The starting design was a 120-residue nanobody set against a DUF7683 domain-containing protein from Nocardiaceae. All structures and binding outcomes here were computed, and none was measured experimentally.

Target sequence: MNHMWYLEAFDRESALQVRDYAMPGLNTATLKKLLNLGDTVEIGGVKYPLEAGGYDIPPETLPSFAEYIDETFKLDDSQDYQVGFYDE

Starting nanobody: QVQLQESGGGLVQAGGSLRLSCAASGSIANAKRLGWYRQAPGKQRELVAAIAANGIIGYANSVKGRFTISRDNAANTVYLQMNSLKPEDTAVYYCNVALPVTAIIFFDYWGQGTQVTVSS

Predicted starting complex, target first:
Amino acid sequence: MNHMWYLEAFDRESALQVRDYAMPGLNTATLKKLLNLGDTVEIGGVKYPLEAGGYDIPPETLPSFAEYIDETFKLDDSQDYQVGFYDE
Amino acid sequence: QVQLQESGGGLVQAGGSLRLSCAASGSIANAKRLGWYRQAPGKQRELVAAIAANGIIGYANSVKGRFTISRDNAANTVYLQMNSLKPEDTAVYYCNVALPVTAIIFFDYWGQGTQVTVSS
Repeated sequence: MNHMWYLEAFDRESALQVRDYAMPGLNTATLKKLLNLGDTVEIGGVKYPLEAGGYDIPPETLPSFAEYIDETFKLDDSQDYQVGFYDE
Repeated sequence: QVQLQESGGGLVQAGGSLRLSCAASGSIANAKRLGWYRQAPGKQRELVAAIAANGIIGYANSVKGRFTISRDNAANTVYLQMNSLKPEDTAVYYCNVALPVTAIIFFDYWGQGTQVTVSS
């Protein structure tokens, strides 16, 4: 069990998670660049590492994340995608 | 920073009912998603029930018709009513609330979990 970034797919109409996809080659520095993030996320004046946050993925950026998925993956226009840092 | 505390778990015979509560230390009214997950021994964590920001409620097929998720924004609490419980429902149940920070950034908050054990 390793902490890593996952791409999570949610069905837009049902609100349910369809599944997630491990992205073992994606590191936080790359995530920061792909989403044009600062060094931290901030809540209530407190700064946290980017790994503490979850990120909604714009459709135009999604193909860049798909490059890091180590299994069969097909983009689905009926789904919303986000990324998060966790164990499976 | 929001903290979540689950309660209502325990041991129950098959066919019985339990009601889980998840009290949040802050407002959950603007959650992008809130719900209940569970993790059984040797299995991956799975989404059981969720309420999306637009109010759509979803249930995993394995619990549909038996479980009901609800929320009370004034009390900052999420509930899971579990009826007709089966041994297969045995798991640690986790409350989850995803709160937006910016247009693309959100934080997931998790409770520590409450054990539900259903005996045959």

Residues are numbered sequentially along each chain, without an antibody numbering scheme. The binder's CDR3 lay along a target strand, with Ile104 and Phe106 making backbone hydrogen bonds to target Asp56 and Gly54. Phe106 also packed against Gly54, Tyr55, Asp56 and Gln82. Nearby, binder Val101, Ile105 and Phe107 covered a largely hydrophobic surface that included target Leu37, Val41, Ile43, Tyr48 and Tyr55.

In CDR1, Lys32 formed a salt bridge with target Asp56, Arg33 rested on target Phe10, and both hydrogen-bonded to target Gln82. Binder Ile56 and framework Leu47 met a target loop at Glu13, Ser14 and Leu16. Each new design was made from the best design so far and compared with it, and mutations were carried forward only where stated.

## Design 1

Phe106Trp with Tyr109Leu scored far below the starting design. Binder Phe106 had been fitted against the target strand and Gln82, whereas Tyr109 only grazed target Ile43. The variant could not be placed with confidence. The larger indole may have crowded the strand, but the two mutations were not separated.

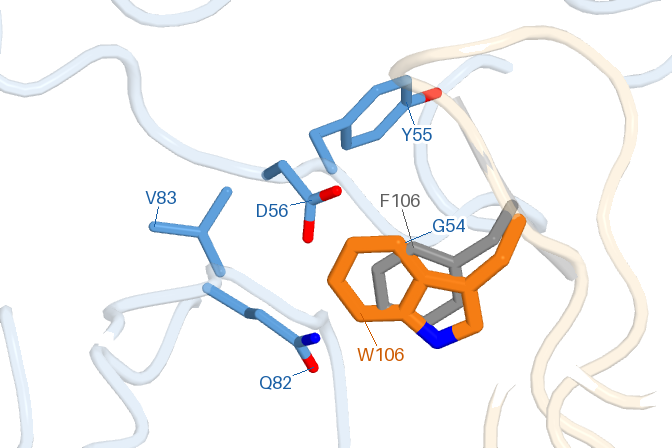
Phe106Trp beside target Gly54, Tyr55, Asp56, Gln82 and Val83, with the old side chain gray, the new one orange and target residues blue. The close-ups each come from a single predicted structure, whose polar contacts are dashed; the description keeps to bonds found in a majority of the models.

## Design 2

Asp108Glu came out ahead in the prediction and was carried forward. The binder's aspartate had made no consistent target contact, while glutamate, one methylene longer, just reached target Gln82 and Tyr86. The extra reach may have helped, although such faint contacts hardly explain the gain.

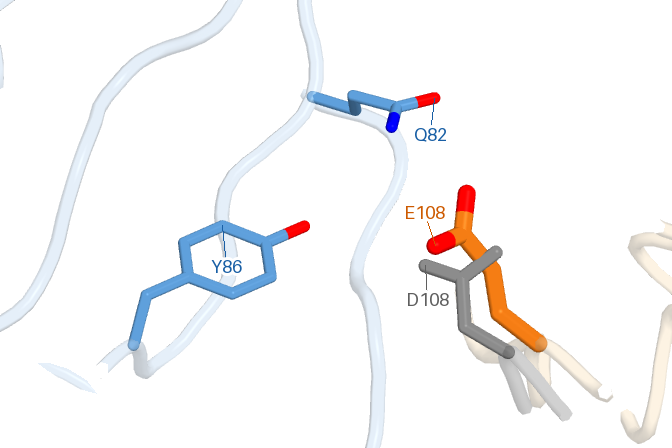
Asp108Glu with target Gln82 and Tyr86.

## Design 3

With Phe107Tyr, the modelled interface deteriorated sharply. The binder's phenylalanine had sat against target Val41, Ile43, Tyr48 and Gly53, and the tyrosine variant had no reliable binding mode. Since only a hydroxyl was added, this site probably lacked either room for it or a hydrogen-bonding partner.

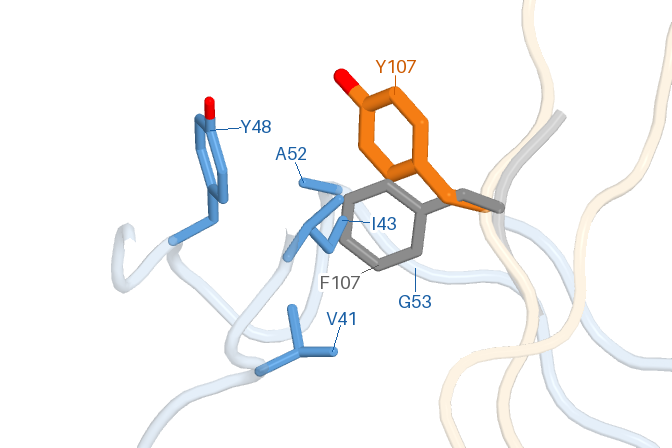
Phe107Tyr among target Val41, Ile43, Tyr48, Ala52 and Gly53.

## Design 4

Phe107Pro was expected to hurt binding severely. It removed the aromatic ring from the target's Val41, Ile43 and Tyr48 patch, and no convincing complex emerged. Proline would fill little of that space, and it could also distort the backbone next to the strand pairing at binder position 106.

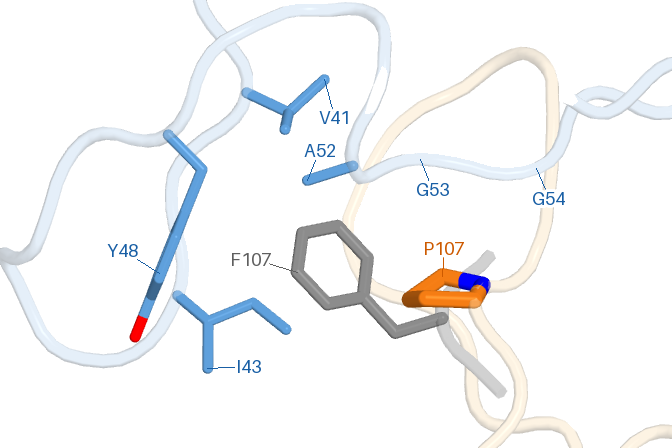
Phe107Pro, overlaid on the earlier design's pose, with target Val41, Ile43, Tyr48, Ala52, Gly53 and Gly54.

## Design 5

Phe106Glu made the modelled interaction much weaker. The binder's ring had covered target Gly54, Tyr55, Asp56 and Gln82, and without it the docking became uncertain. Glutamate offers no flat hydrophobic face, and its negative charge would plausibly be unwelcome near target Asp56.

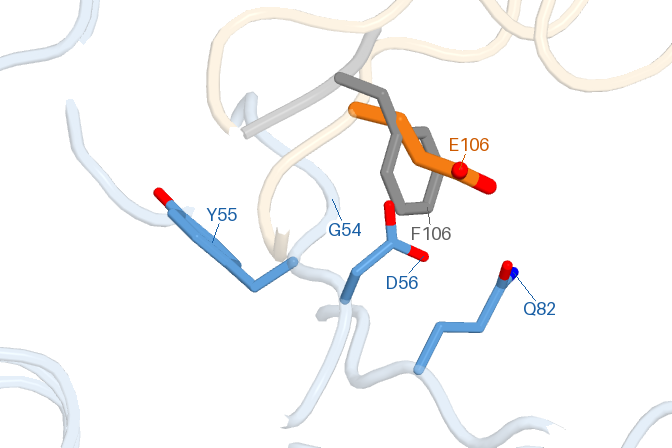
Phe106Glu, overlaid on the earlier design's pose, with target Gly54, Tyr55, Asp56 and Gln82.

## Design 6

Ile57Gln with Ile105Met scored below the best design so far. Binder position 57 brushed target Ser14 both before and after. Met105 kept the packing on target Val41 and Tyr55 but lost that on Leu37. This suggests that branched isoleucine fitted better than flexible methionine, though Gln57 may also have contributed.

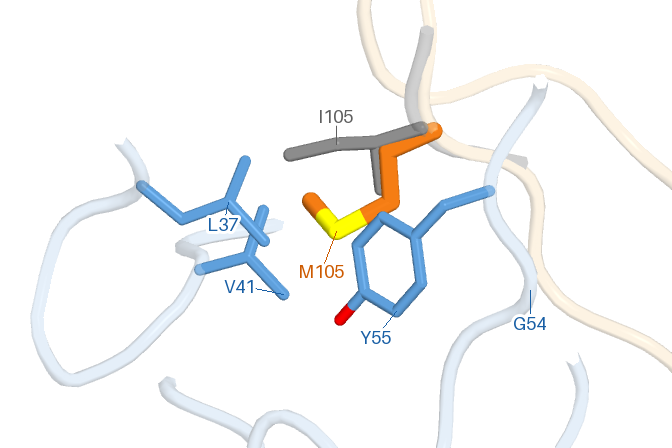
Ile105Met with target Leu37, Val41, Gly54 and Tyr55.

## Design 7

Ile56Thr with Leu99Ile improved the modelled interface, and both mutations joined Asp108Glu in the best design so far. Binder position 56, by then only skimming target Arg12, Glu13 and Ala15, kept those light contacts. Position 99 had no persistent target contact with either side chain, but binder Phe107 gained packing on target Glu42.

Threonine may suit the polar target loop, or Ile99 may have subtly repositioned CDR3. Neither mutation was tested alone.

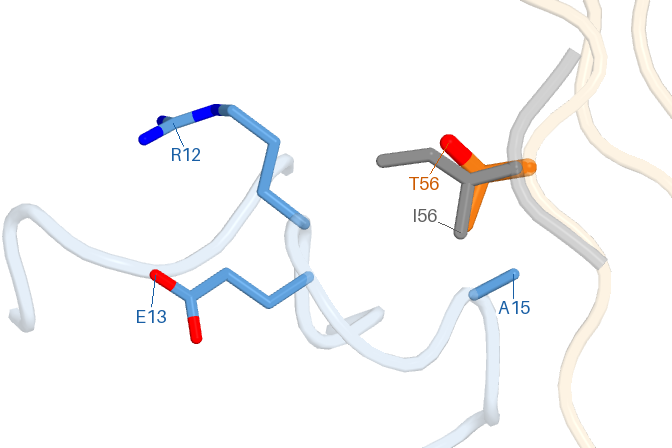
Ile56Thr beside target Arg12, Glu13 and Ala15.

## Design 8

Phe107Asp came out far behind in the prediction. The binder's ring had lain on target Val41, Glu42, Ile43, Tyr48 and Ala52, and its replacement left no dependable pose. A short carboxylate would give up hydrophobic packing and be costly to bury, particularly beside Glu42.

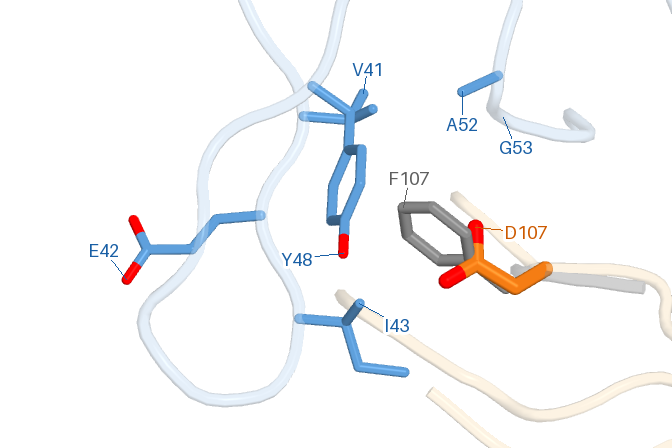
Phe107Asp, overlaid on the earlier design's pose, with target Val41, Glu42, Ile43, Tyr48, Ala52 and Gly53.

## Design 9

Ala103Pro left the predicted binding essentially unchanged and was not carried forward. Both binder residues made only marginal contact with target Asp56. This part of CDR3 apparently accommodated proline's restricted backbone without gaining from it.

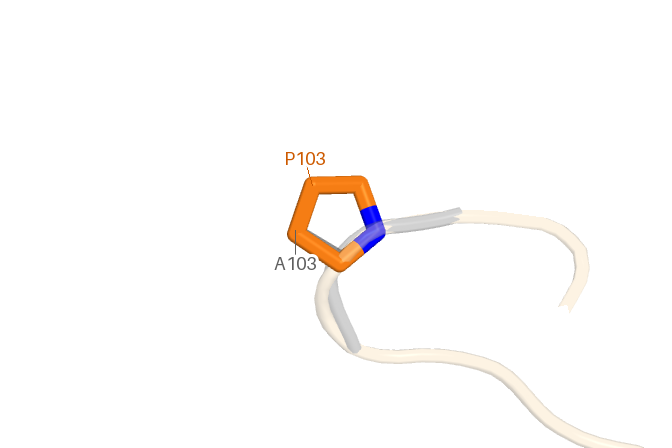
Ala103Pro, with no target residue close enough to be drawn.

## Design 10

Ile57Val with Gly58Arg scored far below the best design so far. Binder Ile57 had grazed target Ser14, and Gly58 had lightly touched Ser14, Ala15 and Leu16. The variant did not dock convincingly. Arginine may have been too bulky where glycine approached the loop, but an effect of Val57 could not be excluded.

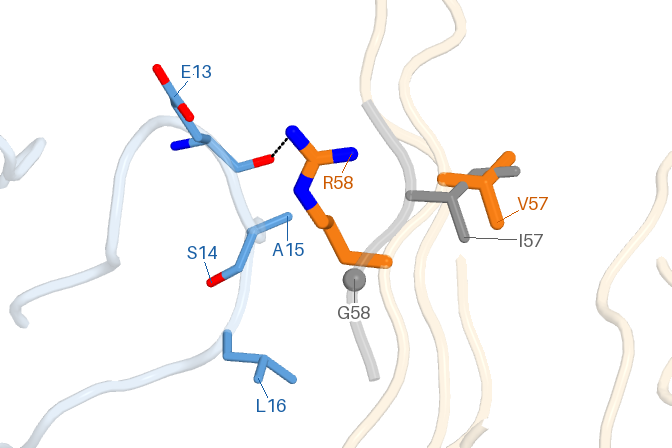
Ile57Val and Gly58Arg beside target Glu13, Ser14, Ala15 and Leu16.

## Design 11

Combining Gly58Tyr with Phe107Tyr greatly weakened the modelled interaction. Binder Gly58 had bordered the target's Ser14 to Leu16 loop, and Phe107 had occupied the patch around Val41 and Ile43. No trustworthy placement remained. Phe107Tyr alone had produced a similar loss, so this design said little about position 58.

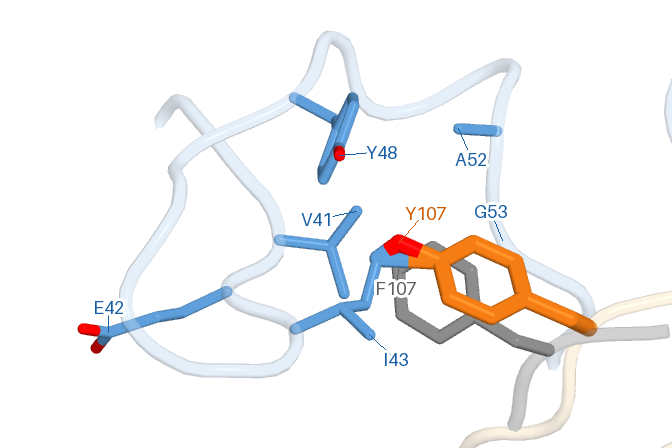
Phe107Tyr with target Val41, Glu42, Ile43, Tyr48, Ala52 and Gly53.

## Design 12

Ile104Phe came out behind in the prediction. The backbone hydrogen bond to target Asp56 survived, but phenylalanine lost the packing that isoleucine had made on target Tyr55. Neighbouring binder Ile105 also lost its hold on target Leu37. The larger ring seemed to disturb the local fit while leaving the strand pairing in place.

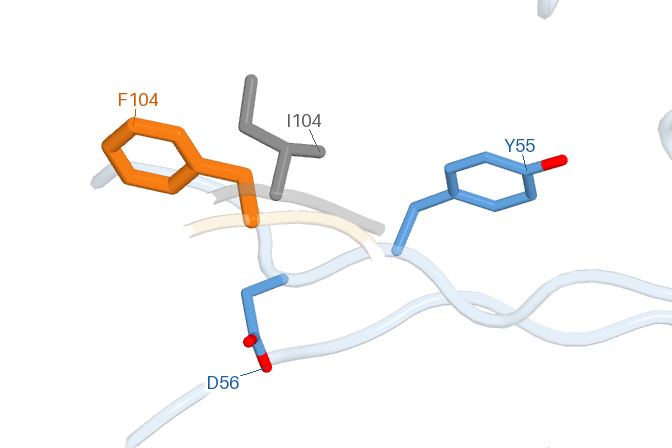
Ile104Phe with target Tyr55 and Asp56.

## Design 13

The modelled interface deteriorated greatly with Arg33Pro. The binder's arginine had packed on target Phe10 and hydrogen-bonded to Gln82, whereas the proline variant had no well-defined position on the target. Proline lacks both the reach and the donor groups for that role, and it may also have strained CDR1.

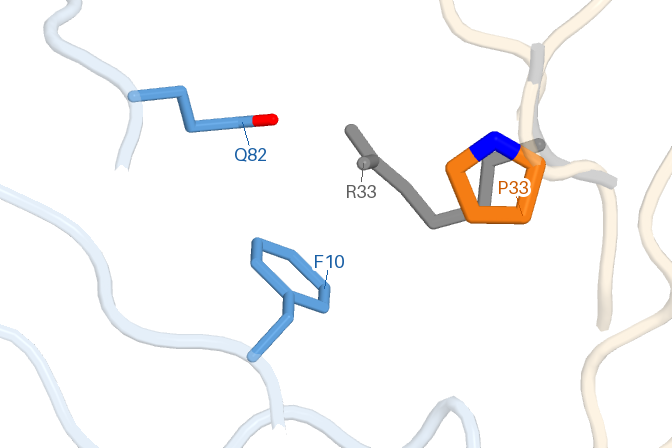
Arg33Pro, overlaid on the earlier design's pose, with target Phe10 and Gln82.

## Design 14

Arg33Phe was expected to hurt binding badly. An aromatic ring could in principle pack on target Phe10, but it could not replace arginine's side-chain hydrogen bonding near target Gln82, and the complex became uncertain. Bulk alone appeared insufficient at this binder position.

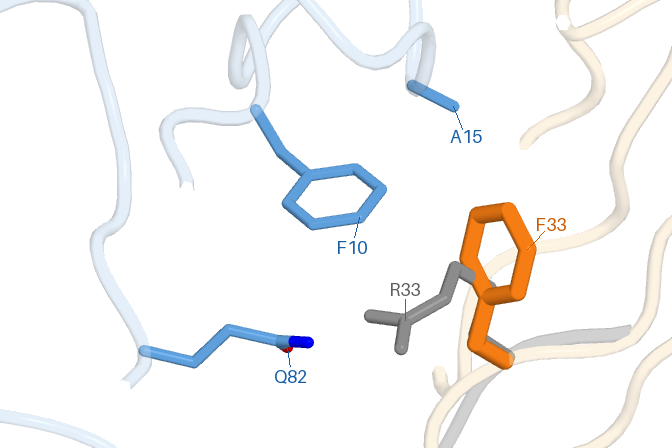
Arg33Phe, overlaid on the earlier design's pose, with target Phe10, Ala15 and Gln82.

## Design 15

Phe106Ile with Tyr109Ile fell far behind in the prediction. The pair replaced the binder ring lying on target Gly54 to Asp56 and the tyrosine at the fringe of target Ile43, leaving no credible pose. Position 106 was the likelier cause, given its closer packing, but it was not isolated here.

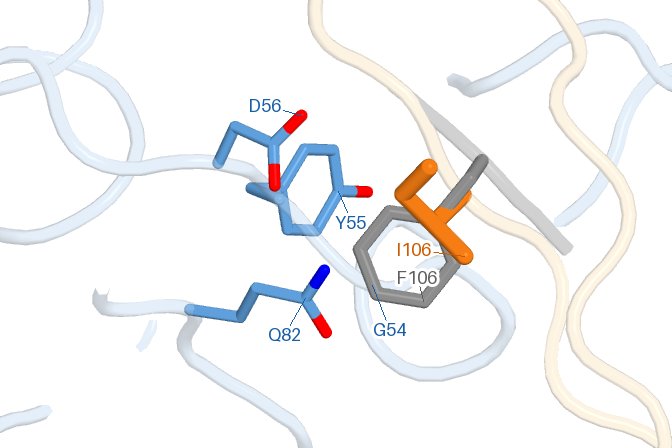
Phe106Ile with target Gly54, Tyr55, Asp56 and Gln82.

## Design 16

Phe106Leu scored far below the best design so far. Leucine preserved hydrophobicity, yet the binder no longer settled reliably against target Gly54, Tyr55, Asp56 and Gln82. Together with the other variants at this position, this suggested a need for phenylalanine's particular size and flatness, which may suit the surface left open by the target's glycine.

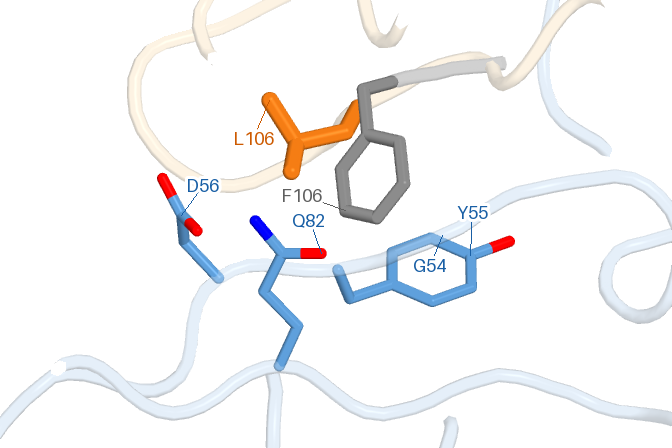
Phe106Leu with target Gly54, Tyr55, Asp56 and Gln82.

## Design 17

Arg33Gly with Ile57Trp made the modelled interaction far weaker. Glycine removed the binder side chain that had engaged target Phe10 and Gln82, while tryptophan added bulk near target Ser14. The resulting placement was unreliable. Losing arginine could have sufficed, judging from the single mutations at position 33, so the effect of Trp57 remained unknown.

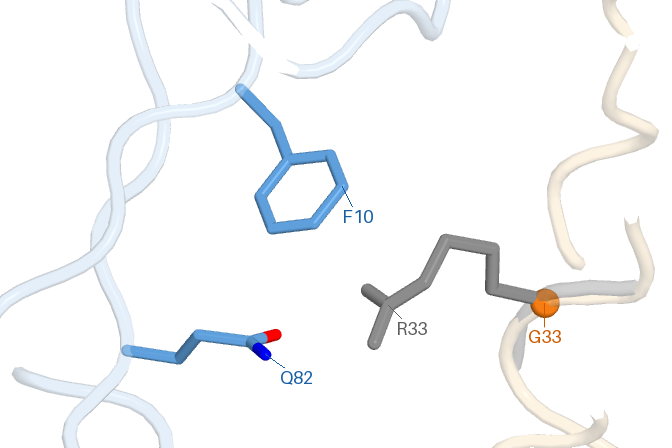
Arg33Gly, overlaid on the earlier design's pose, with target Phe10 and Gln82.

## Design 18

With Ala52Met and Ile104Glu, the modelled interface deteriorated substantially. Binder Met52 packed on target Ala15, which alanine had only brushed. Glu104 retained the backbone hydrogen bond to target Asp56 but lost the packing on Tyr55, as Phe104 had. That loss, and a carboxylate near Asp56, may have outweighed the new contact, although Met52 could itself have been unfavourable.

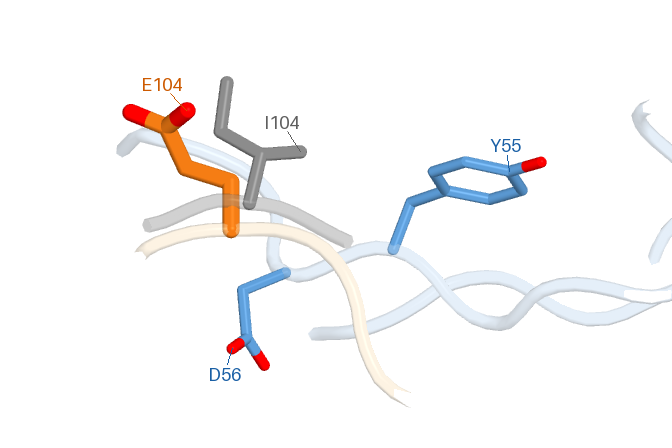
Ile104Glu with target Tyr55 and Asp56.

## Design 19

Gly58Lys with Tyr59Asn was expected to hurt binding greatly. Binder Gly58 had skirted target Ser14 to Leu16, Tyr59 had grazed Leu16, and the variant could not be positioned with any certainty. Every large residue tried at position 58 accompanied a steep decline, consistent with limited room, but each came with another mutation.

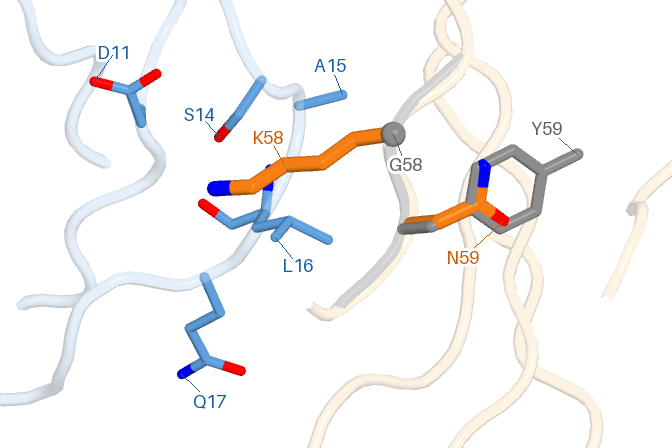
Gly58Lys and Tyr59Asn, overlaid on the earlier design's pose, with target Asp11, Ser14, Ala15, Leu16 and Gln17.

## The best design and the target's preferences

Design 7 was the best overall, carrying Ile56Thr, Leu99Ile and Asp108Glu. It scored far above the starting design, with moderate confidence in its predicted interface.

Final nanobody: QVQLQESGGGLVQAGGSLRLSCAASGSIANAKRLGWYRQAPGKQRELVAAIAANGTIGYANSVKGRFTISRDNAANTVYLQMNSLKPEDTAVYYCNVAIPVTAIIFFEYWGQGTQVTVSS

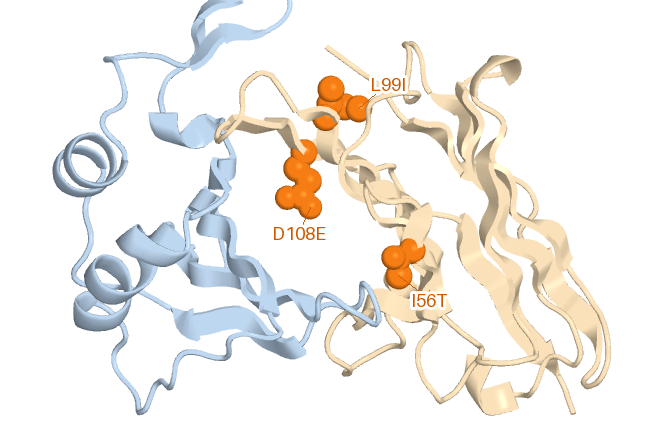
The whole final complex, with the target pale blue, the binder pale orange and the side chains that differ from the start shown as orange spheres.

The final model kept the CDR3 strand pairing and the CDR1 contacts. Binder framework Tyr37 hydrogen-bonded to target Gln17, and Leu47 packed on Leu16 and Gln17. Binder Glu108 lay close to the like-charged target Glu8, a possible liability.

The predictions favored a binder whose CDR3 pairs its backbone with target Gly54 and Asp56 and presents closely fitting hydrophobic side chains. Phenylalanine was preferred at position 106, over the target strand, and at 107, on the Val41, Ile43 and Tyr48 patch. Isoleucine was preferred at 104, against target Tyr55, and probably at 105, reaching Leu37. Position 33 favored arginine, which combined packing on target Phe10 with hydrogen bonding to Gln82. Binder Lys32 and Val101 also contacted the target but were never varied.

The predicted gains came from modest changes outside this core. The changes to avoid, by these predictions, were replacing either phenylalanine, even with a close relative, removing Arg33, placing acidic residues in the hydrophobic stretch of CDR3 and, less certainly, adding bulk at binder Gly58.